# Mutating a minibinder against phage baseplate assembly protein V

The target is phage baseplate assembly protein V from Oscillospiraceae, or possibly one domain of it.

Target sequence: MGNEIRLGKVSAVDHPAGMVRVVYHEKDDDVTRMIPILSTVFSGVYSMPEVGDQVLVLHLSNGTEAGVVLGRPWSEKTKPPEGAEKLYRLDMDRAPGVAMVRYDGKAKDLTIHCDGTLNITAGGAITINGKTIDLN

Starting binder sequence: HDPPGLSDEERDARIDAGFERLTRLLAEFEKERPDLSELNRQLADIAAEILEGFLTRPPTINQREKYLKIVNAIAEFIRRNQ

Predicted starting complex, target first:
């Protein structure tokens, strides 16, 4: 058996380990071992899928029990909150817009929003320069 | 595994070539119905090569965009062919 790519659903999440278990319902509910999410290797970004999320998994030659999650693909059931050319958007909450960083590359507008508290701290100076600065 | 002694530019080129191979392989499948198990294995082998490259350094911005597109394309391929 060689390497294989499968589409499965997350059945469990180990948040401290950055790992998930994936189930393949079309294979008699075959399950993986706890396997890592790729994002923890690239830049230290921590963003775990939730149970029930569809994920793409790369399985290595030692069978379907081990592997690495490649990502959570978009689908007809799971669409991006918005999509456009030159748009860069990161949502930190499952609900769109609750906590996000958004860059509109056409307008050159950067937005940072959180429904709750936004804390900005520095060990040194914070410098804020704008044509105008509105404070409550 | 990457061969020892590759420069950062050489590693980036191999990763970028991997993305091109994945894109081409998926596009050619639409025109012809090859063995689905063999196609899956080829996609998985190329993906493993790309990911090994990322273990040595983070992806560039262009590589991240290609990665997101290819993950969605592979998922769509799997959904259509079960």
């Amino acid at each position: 058996m060689g390497n294989e790519i499968r589409l499965g659903k997350v059945s469990a999440v180990d948040h401290p380990a950055g790992m998930v278990r994936v189930v393949y319902h079309e294979k008699d509910d075959d399950v993986t071992r706890m396997i890592p999410i790729l994002s923890t290797v690239f830049s230290g970004v921590y963003s775990m899928p939730e149970v029930g999320d569809q994920v793409l998994v790369l399985h290595l030659s030692n069978g379907t029990e081990a592997g690495v999650v490649l990502g959570r693909p978009w689908s007809e059931k799971t669409k991006p909150p918005e999509g456009a050319e030159k748009l860069y958007r990161l949502d930190m909450d499952r609900a769109p817009g609750v906590a996000m960083v958004r860059y509109d590359g056409k307008a050159k507008d950067l937005t940072i929003h959180c429904d709750g508290t936004l804390n900005i701290t520095a060990g040194g100076a914070i410098t804020i320069n704008g044509k105008t600065i509105d404070l409550n | 595994h990457d061969p020892p002694g590759l420069s950062d530019e050489e590693r980036d080129a191999r990763i970028d070539a991997g993305f091109e191979r994945l894109t081409r392989l998926l596009a050619e499948f639409e025109k012809e119905r090859p063995d689905l198990s063999e196609l899956n294995r080829q996609l998985a082998d190329i993906a493993a090569e790309i990911l090994e490259g990322f273990l040595t350094r983070p992806p560039t911005i262009n590589q991240r965009e290609k990665y997101l597109k290819i993950v969605n394309a592979i998922a769509e391929f799997i959904r259509r062919n079960q």

All structures and binding effects here are computed predictions, not measurements, and they may be mistaken.

## The binder's second and third helices

The first variant combined F54M, Y67K, N72S and A75M. Binder F54 in helix 2 rested against target F42. In helix 3, Y67 touched target L38 and L70, N72 touched target P73 and W74, and A75 touched target P73. Y67 and N72 also hydrogen-bonded to the target backbone, at L70 and W74 respectively. Relative to the parent (the best design so far, here the starting one), these mutations made the predicted interaction much weaker, so they were dropped. The variant could not be placed reliably on the target. Losing two aromatic rings and disturbing the backbone hydrogen bonds may all have contributed.

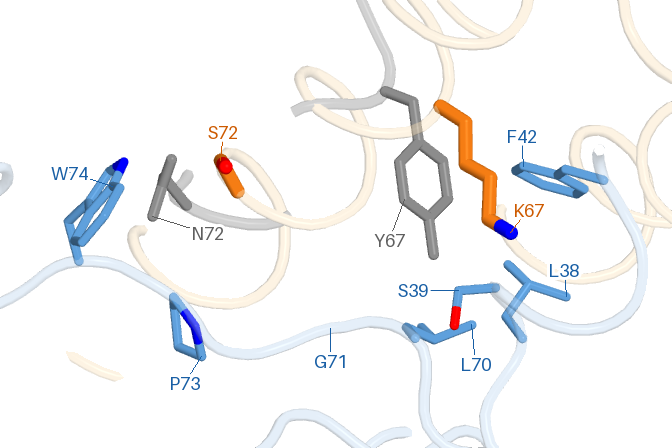
Y67K and N72S near target L38, L70, P73 and W74, with the variant laid onto the parent's pose, old side chains gray, new ones orange and target residues blue. These views use one predicted model apiece and draw its polar contacts as dashes; a bond that most other predictions lack is treated as absent in the text.

The next variant carried F54L, L55F, Y67A and R79D. Besides F54 and Y67, it altered binder L55, which grazed target V41, and R79 in helix 3, which lay against target L7 and S75 and hydrogen-bonded to target Q54 and the W74 backbone. The predicted binding outcome, compared with the parent, was a large loss, with no dependable binding mode. Aspartate has neither arginine's reach nor its hydrogen-bond donors, though the other mutations could matter as much.

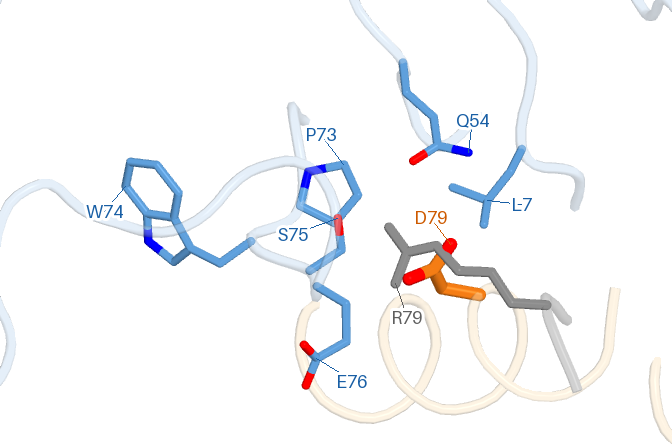
R79D beside target L7, Q54, W74 and S75.

L43F, F54T, P59A and N72Q were tried together. Binder L43 only brushed target I5, F54 and the loop residue P59 both met target F42, and N72 held the target's W74 backbone. The effect on modelled binding was severely detrimental, and the binder's position became uncertain. Smaller residues at 54 and 59 would cover less of target F42, and glutamine's extra length might misalign the amide at 72.

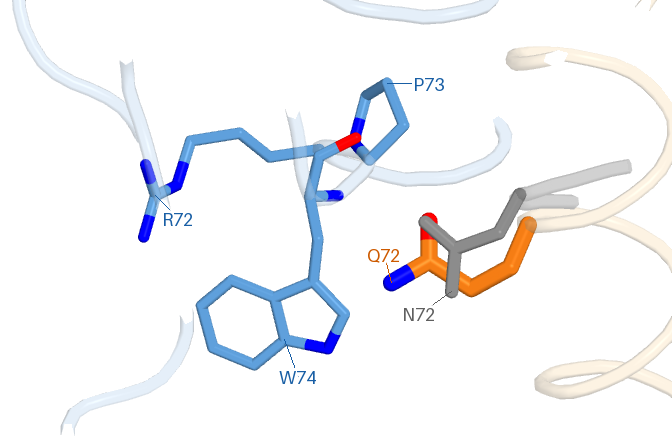
N72Q beside target R72, P73 and W74.

## The target's N-terminal strand and the binder's periphery

Another variant joined L55Q to I74T and I78A. Binder L55 lay at the edge of target V41, while in helix 3, I74 contacted target I5 and L56, and I78 spanned target I5, R6 and L7. Relative to the parent, the set made the predicted interaction far weaker, leaving no trustworthy complex. All three mutations reduced hydrophobic surface, which plausibly suited this largely nonpolar site poorly.

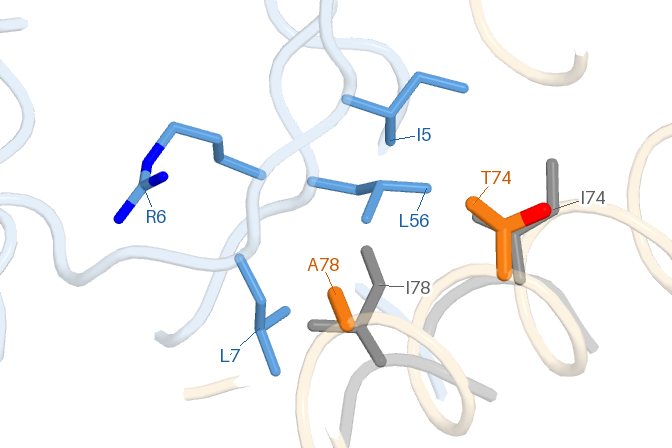
I78A and I74T beside target I5, R6, L7 and L56.

N40G changed a single residue in helix 2, where the binder's asparagine hydrogen-bonded to the backbone of target I5. Against the parent, the computed binding outcome was a heavy loss, and no convincing arrangement of the two proteins emerged. An asparagine amide can satisfy the exposed backbone of a strand. Glycine offers no such group and also tends to destabilize helices, so either effect could be responsible.

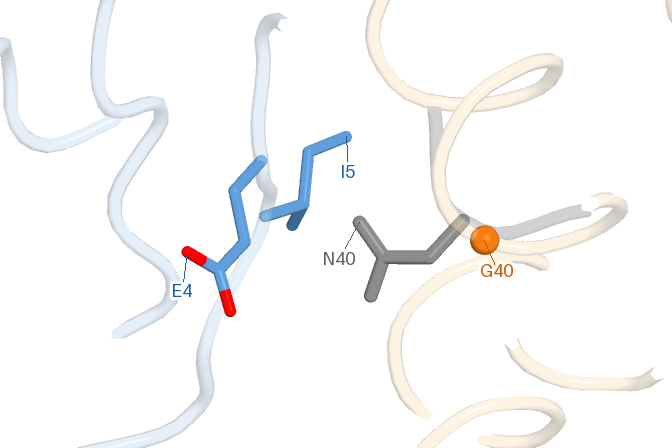
N40G beside target E4 and I5.

I78W, also made alone, replaced the isoleucine lying along target I5, R6 and L7. Its effect on predicted binding was strongly detrimental, with no well-defined docking position. Tryptophan is hydrophobic too, so the likely problem was shape: its broad, rigid ring may not fit where isoleucine did.

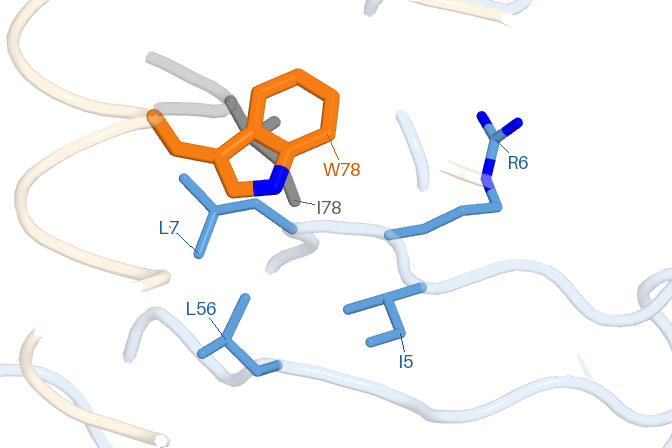
I78W beside target I5, R6, L7 and L56.

I61L altered a helix 3 residue that had no persistent contact with the target. Relative to the parent, it made the modelled interaction neither stronger nor weaker, and it was not kept. The leucine also made no lasting contact, consistent with a conservative exchange outside the core of the interface.

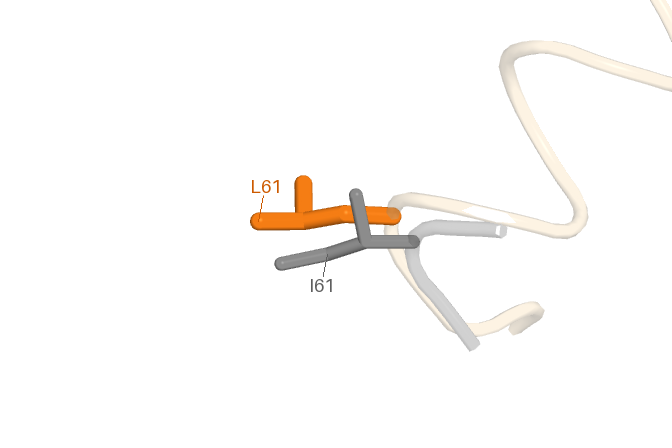
I61L, with no target residue near enough to be drawn.

R41F, A44P, I78W and R79F came as a group. Binder R41 touched target G2, A44 sat against target N3, E4 and I5, and I78 and R79 both reached target L7. The predicted binding outcome was a large loss against the parent, without a credible bound structure. I78W had been damaging by itself and might suffice as an explanation. Proline also disrupts helices, and phenylalanine cannot reproduce the side-chain hydrogen bonds of R79.

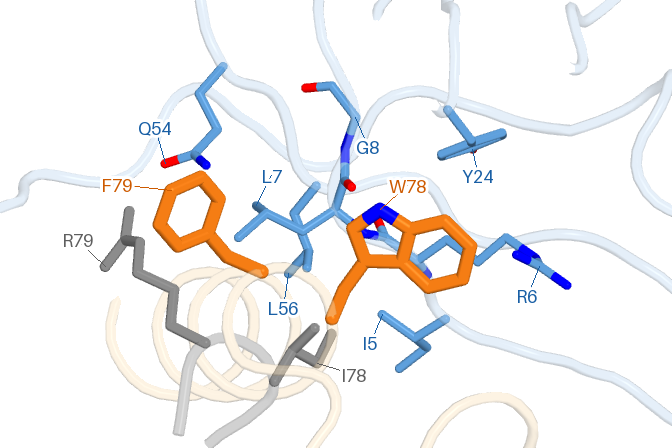
R79F and I78W near target I5, R6, L7 and Q54, with the variant laid onto the parent's pose.

E49D shortened an acidic residue in helix 2 that did not consistently touch the target. Its effect on computed binding was neutral, so the parent stood. D49 stayed clear of the target as well. Elsewhere, binder F54 gained contact with target V41 while binder L51 lost contact with target L70, shifts that apparently mattered little overall.

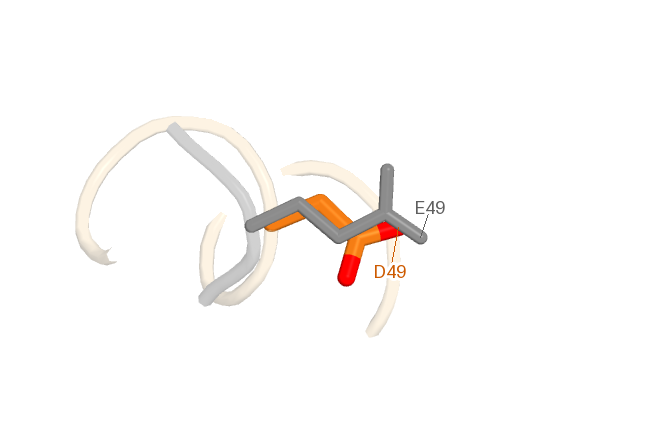
E49D, with no target residue close enough to appear.

R41K, A44I and I78V changed the binder residues facing target G2, N3 to I5, and I5 to L7, respectively. Relative to the parent, they made the predicted interaction much weaker, and the binder found no reliable placement. Although the mutations look mild, a branched isoleucine at 44 may have crowded the target chain, while valine at 78 may have fallen short of it.

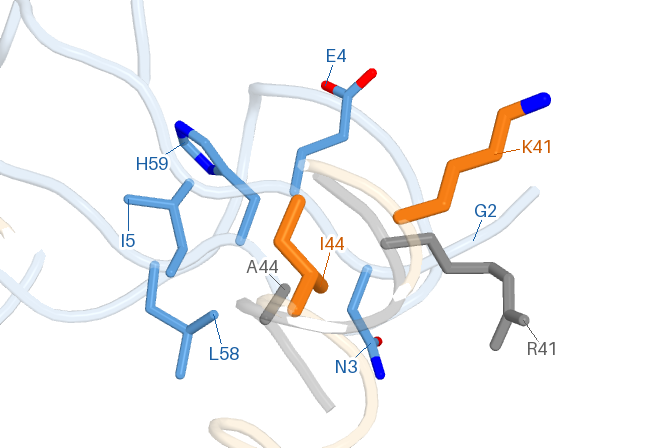
A44I and R41K beside target G2, N3, E4 and I5.

## The surface around target L38 and L70

D45E, L55E and Y67L were introduced together. Binder D45 hydrogen-bonded to target N3, L55 skimmed target V41, and Y67 both covered target L70 and bonded to its backbone. With the parent as the reference, the modelled binding outcome was a steep loss, and the geometry of the complex was left in doubt. Leucine at 67 has no hydrogen-bonding side chain, and glutamate at 55 puts a charge near nonpolar surface, but their effects could not be separated.

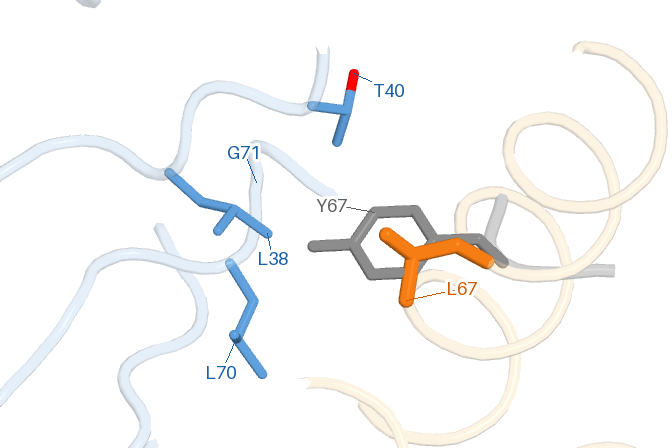
Y67L beside target L38, T40, L70 and G71.

L51D replaced only the helix 2 leucine that nestled against target L38 and L70. The effect on predicted binding was sharply detrimental, and no dependable pose remained. Burying a carboxylate against leucines strips away its water without supplying a polar partner, which probably explains the result.

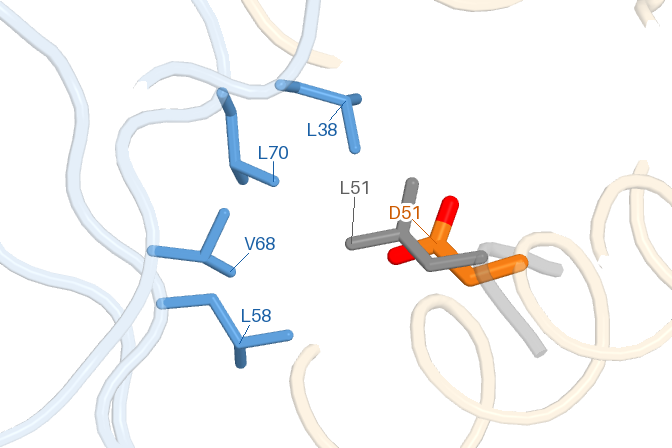
L51D near target L38, L58, V68 and L70, with the variant laid onto the parent's pose.

The following variant combined L36F, L51V, I61L and E65Q. Of the original residues, only binder L51 touched the target steadily, at L38 and L70. Relative to the parent, these mutations made the predicted interaction stronger, and the variant became the new parent. V51 kept the contact with target L38 but not L70, and Q65 in helix 3 formed a hydrogen bond to target Y88. F36 and L61 made no steady contact. The new bond may have helped, and valine preserved the nonpolar character that aspartate had removed, but no single mutation could be credited.

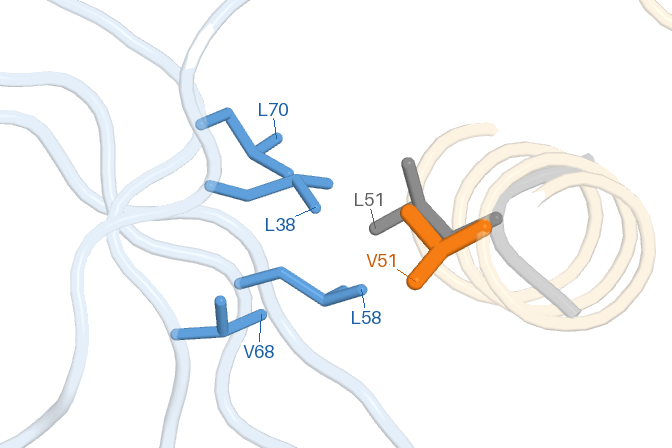
L51V beside target L38, L58, V68 and L70.

Y67H then replaced the tyrosine that touched target L38 and L70 and hydrogen-bonded to the L70 backbone. The computed binding outcome, measured against the new parent, was a gain, and the mutation was carried forward. H67 retained both the bond and the contact with target L70, though it no longer reached L38. Binder V71 also gained contacts with target G71 and P73. A smaller ring that can still hydrogen-bond may have let helix 3 settle closer. Lysine, alanine and leucine offer no such ring, although they were tried only alongside other mutations.

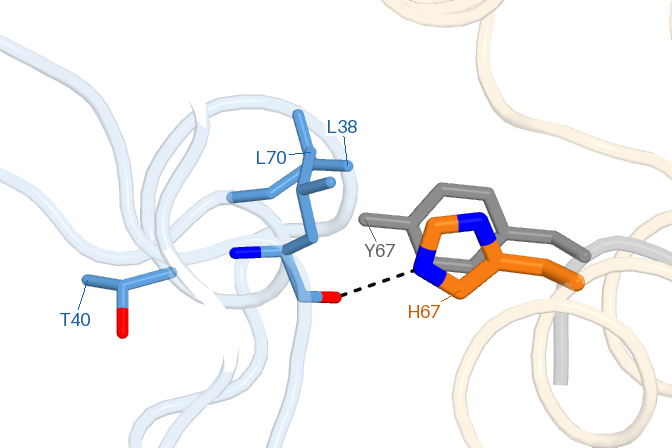
Y67H beside target L38, T40 and L70.

## The binder's loops and helix faces

P3W and S7T, in the binder's N-terminal loop, were combined with E49D. None of the three original residues had a steady target contact. The effect on predicted binding was favorable, and this variant became the parent. The new residues stayed off the target too, so the contacts did not explain the gain. E49D alone had been neutral in an earlier parent, but the roles of the three were not isolated here.

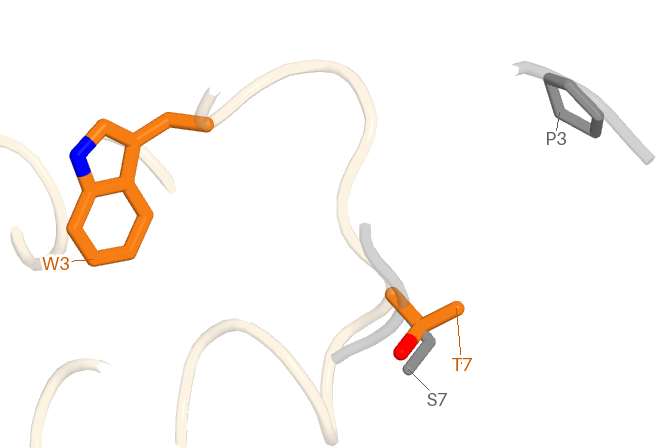
P3W and S7T, with the old binder laid onto the new pose and no target residue near enough to be drawn.

N40H, L43V, P58D and R79F made up the next variant. Binder N40 bonded to the target's I5 backbone, and R79 to target Q54 and the W74 backbone, while L43 and P58 lightly touched target I5 and F42, respectively. Relative to the parent, the set made the modelled interaction far weaker, with no clear binding mode. Disturbing polar anchors on both helices at once was a plausible cause.

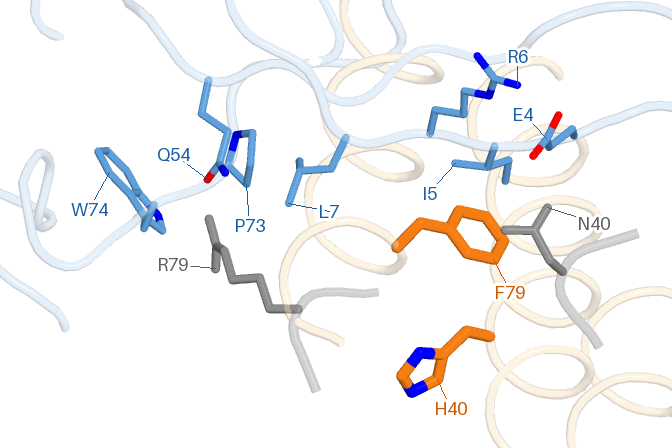
R79F and N40H near target I5, L7, Q54 and W74, with the variant laid onto the parent's pose.

Another variant carried N40P, D45Q, L55F and L68R. Binder N40 and D45 hydrogen-bonded to target I5 and N3, L55 now leaned on target F42, and L68 had no regular contact. The predicted binding outcome was a large loss compared with the parent, and the binder could not be positioned with any certainty. Proline would remove the amide at 40 and could distort helix 2, though the other mutations may have added to the damage.

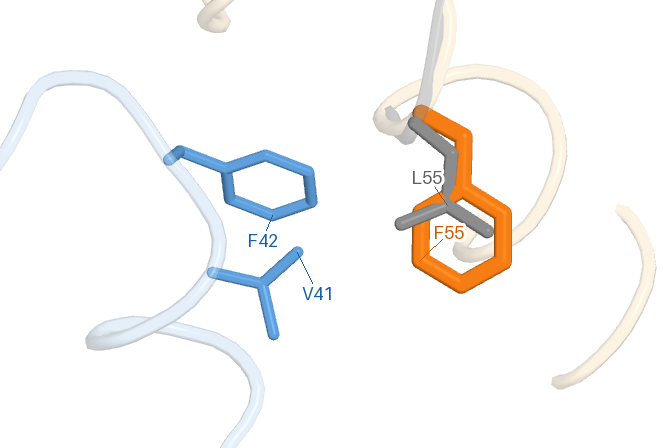
L55F near target V41 and F42, with the variant laid onto the parent's pose.

D2P, K31A and F77L altered the binder's N-terminal loop, helix 1 and helix 3, all at positions without steady target contact. Their effect on computed binding was neutral, and they were not retained. The replacements made no lasting contacts either, which probably left the interface much as it was.

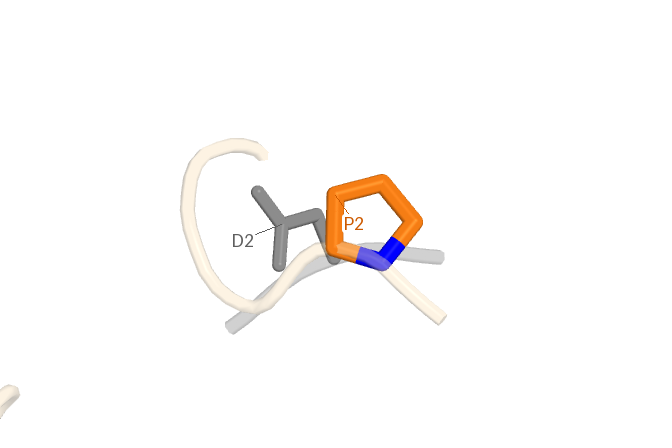
D2P, with no target residue within drawing range.

A44Y replaced the alanine tucked against target N3, E4 and I5. Relative to the parent, it made the predicted interaction much weaker, and no reliable complex was obtained. Helix 2 seems to pass too close to the target here to admit a large ring. The earlier variants with isoleucine or proline at 44 fit that reading, although each carried other mutations.

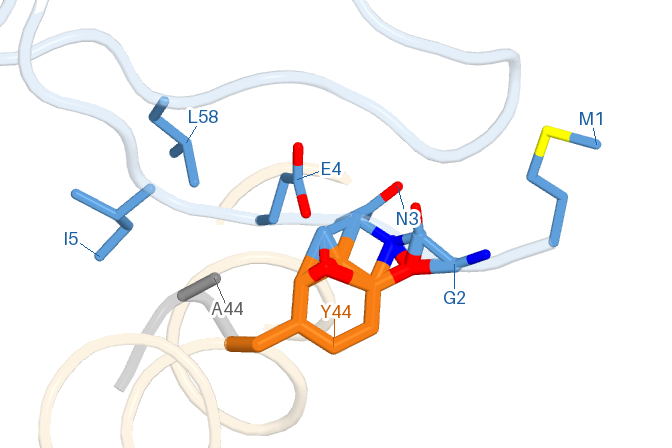
A44Y beside target N3, E4, I5 and L58.

## The complex as a whole

The best design was the one produced by P3W, S7T and E49D, which had inherited L36F, L51V, I61L, E65Q and Y67H. It was predicted to bind far better than the starting design, with a confidently modelled interface.

Final binder sequence: HDWPGLTDEERDARIDAGFERLTRLLAEFEKERPDFSELNRQLADIAADIVEGFLTRPPTLNQRQKHLKIVNAIAEFIRRNQ

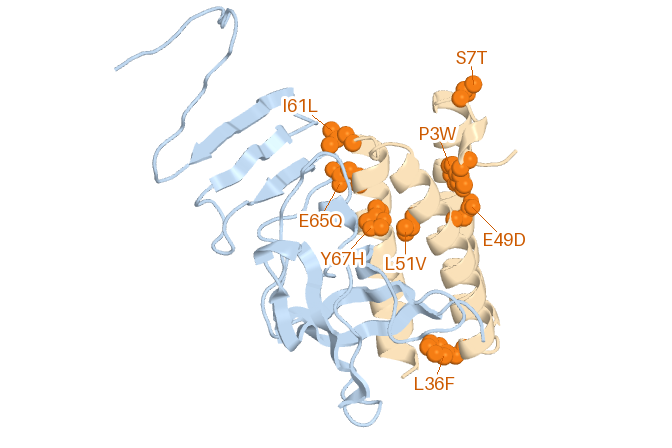
The whole final complex, with the target pale blue, the binder pale orange and the side chains that differ from the start as orange spheres.

In this model, binder L61 and Q65 both rested against target Y88, although the Q65 hydrogen bond seen earlier was absent. Binder V71 touched target L56, L70, G71 and P73, and A75 reached target L7 as well as P73.

The predictions favor a binder that covers this target's hydrophobic surface with closely fitted side chains and hydrogen-bonds to its exposed backbone. Along the target's N-terminal strand, that means asparagine at binder position 40, a small residue such as alanine at 44, and isoleucine at 78. Facing target L38 and L70, they favor a nonpolar residue at 51 and histidine over tyrosine at 67. These positions have the clearest evidence, because each was mutated alone.

The preferred design also keeps binder F54, L55 and P59 around target F42, nonpolar V71, I74 and A75 along helix 3, and the hydrogen bonds of D45, N72 and R79. Support for these is less direct, since they were changed only in combinations or not at all. The predictions argue against glycine at 40, bulky rings at 44 or 78, and an acidic residue at 51, and they suggest caution with proline inside helix 2 or with changing several established contacts at once.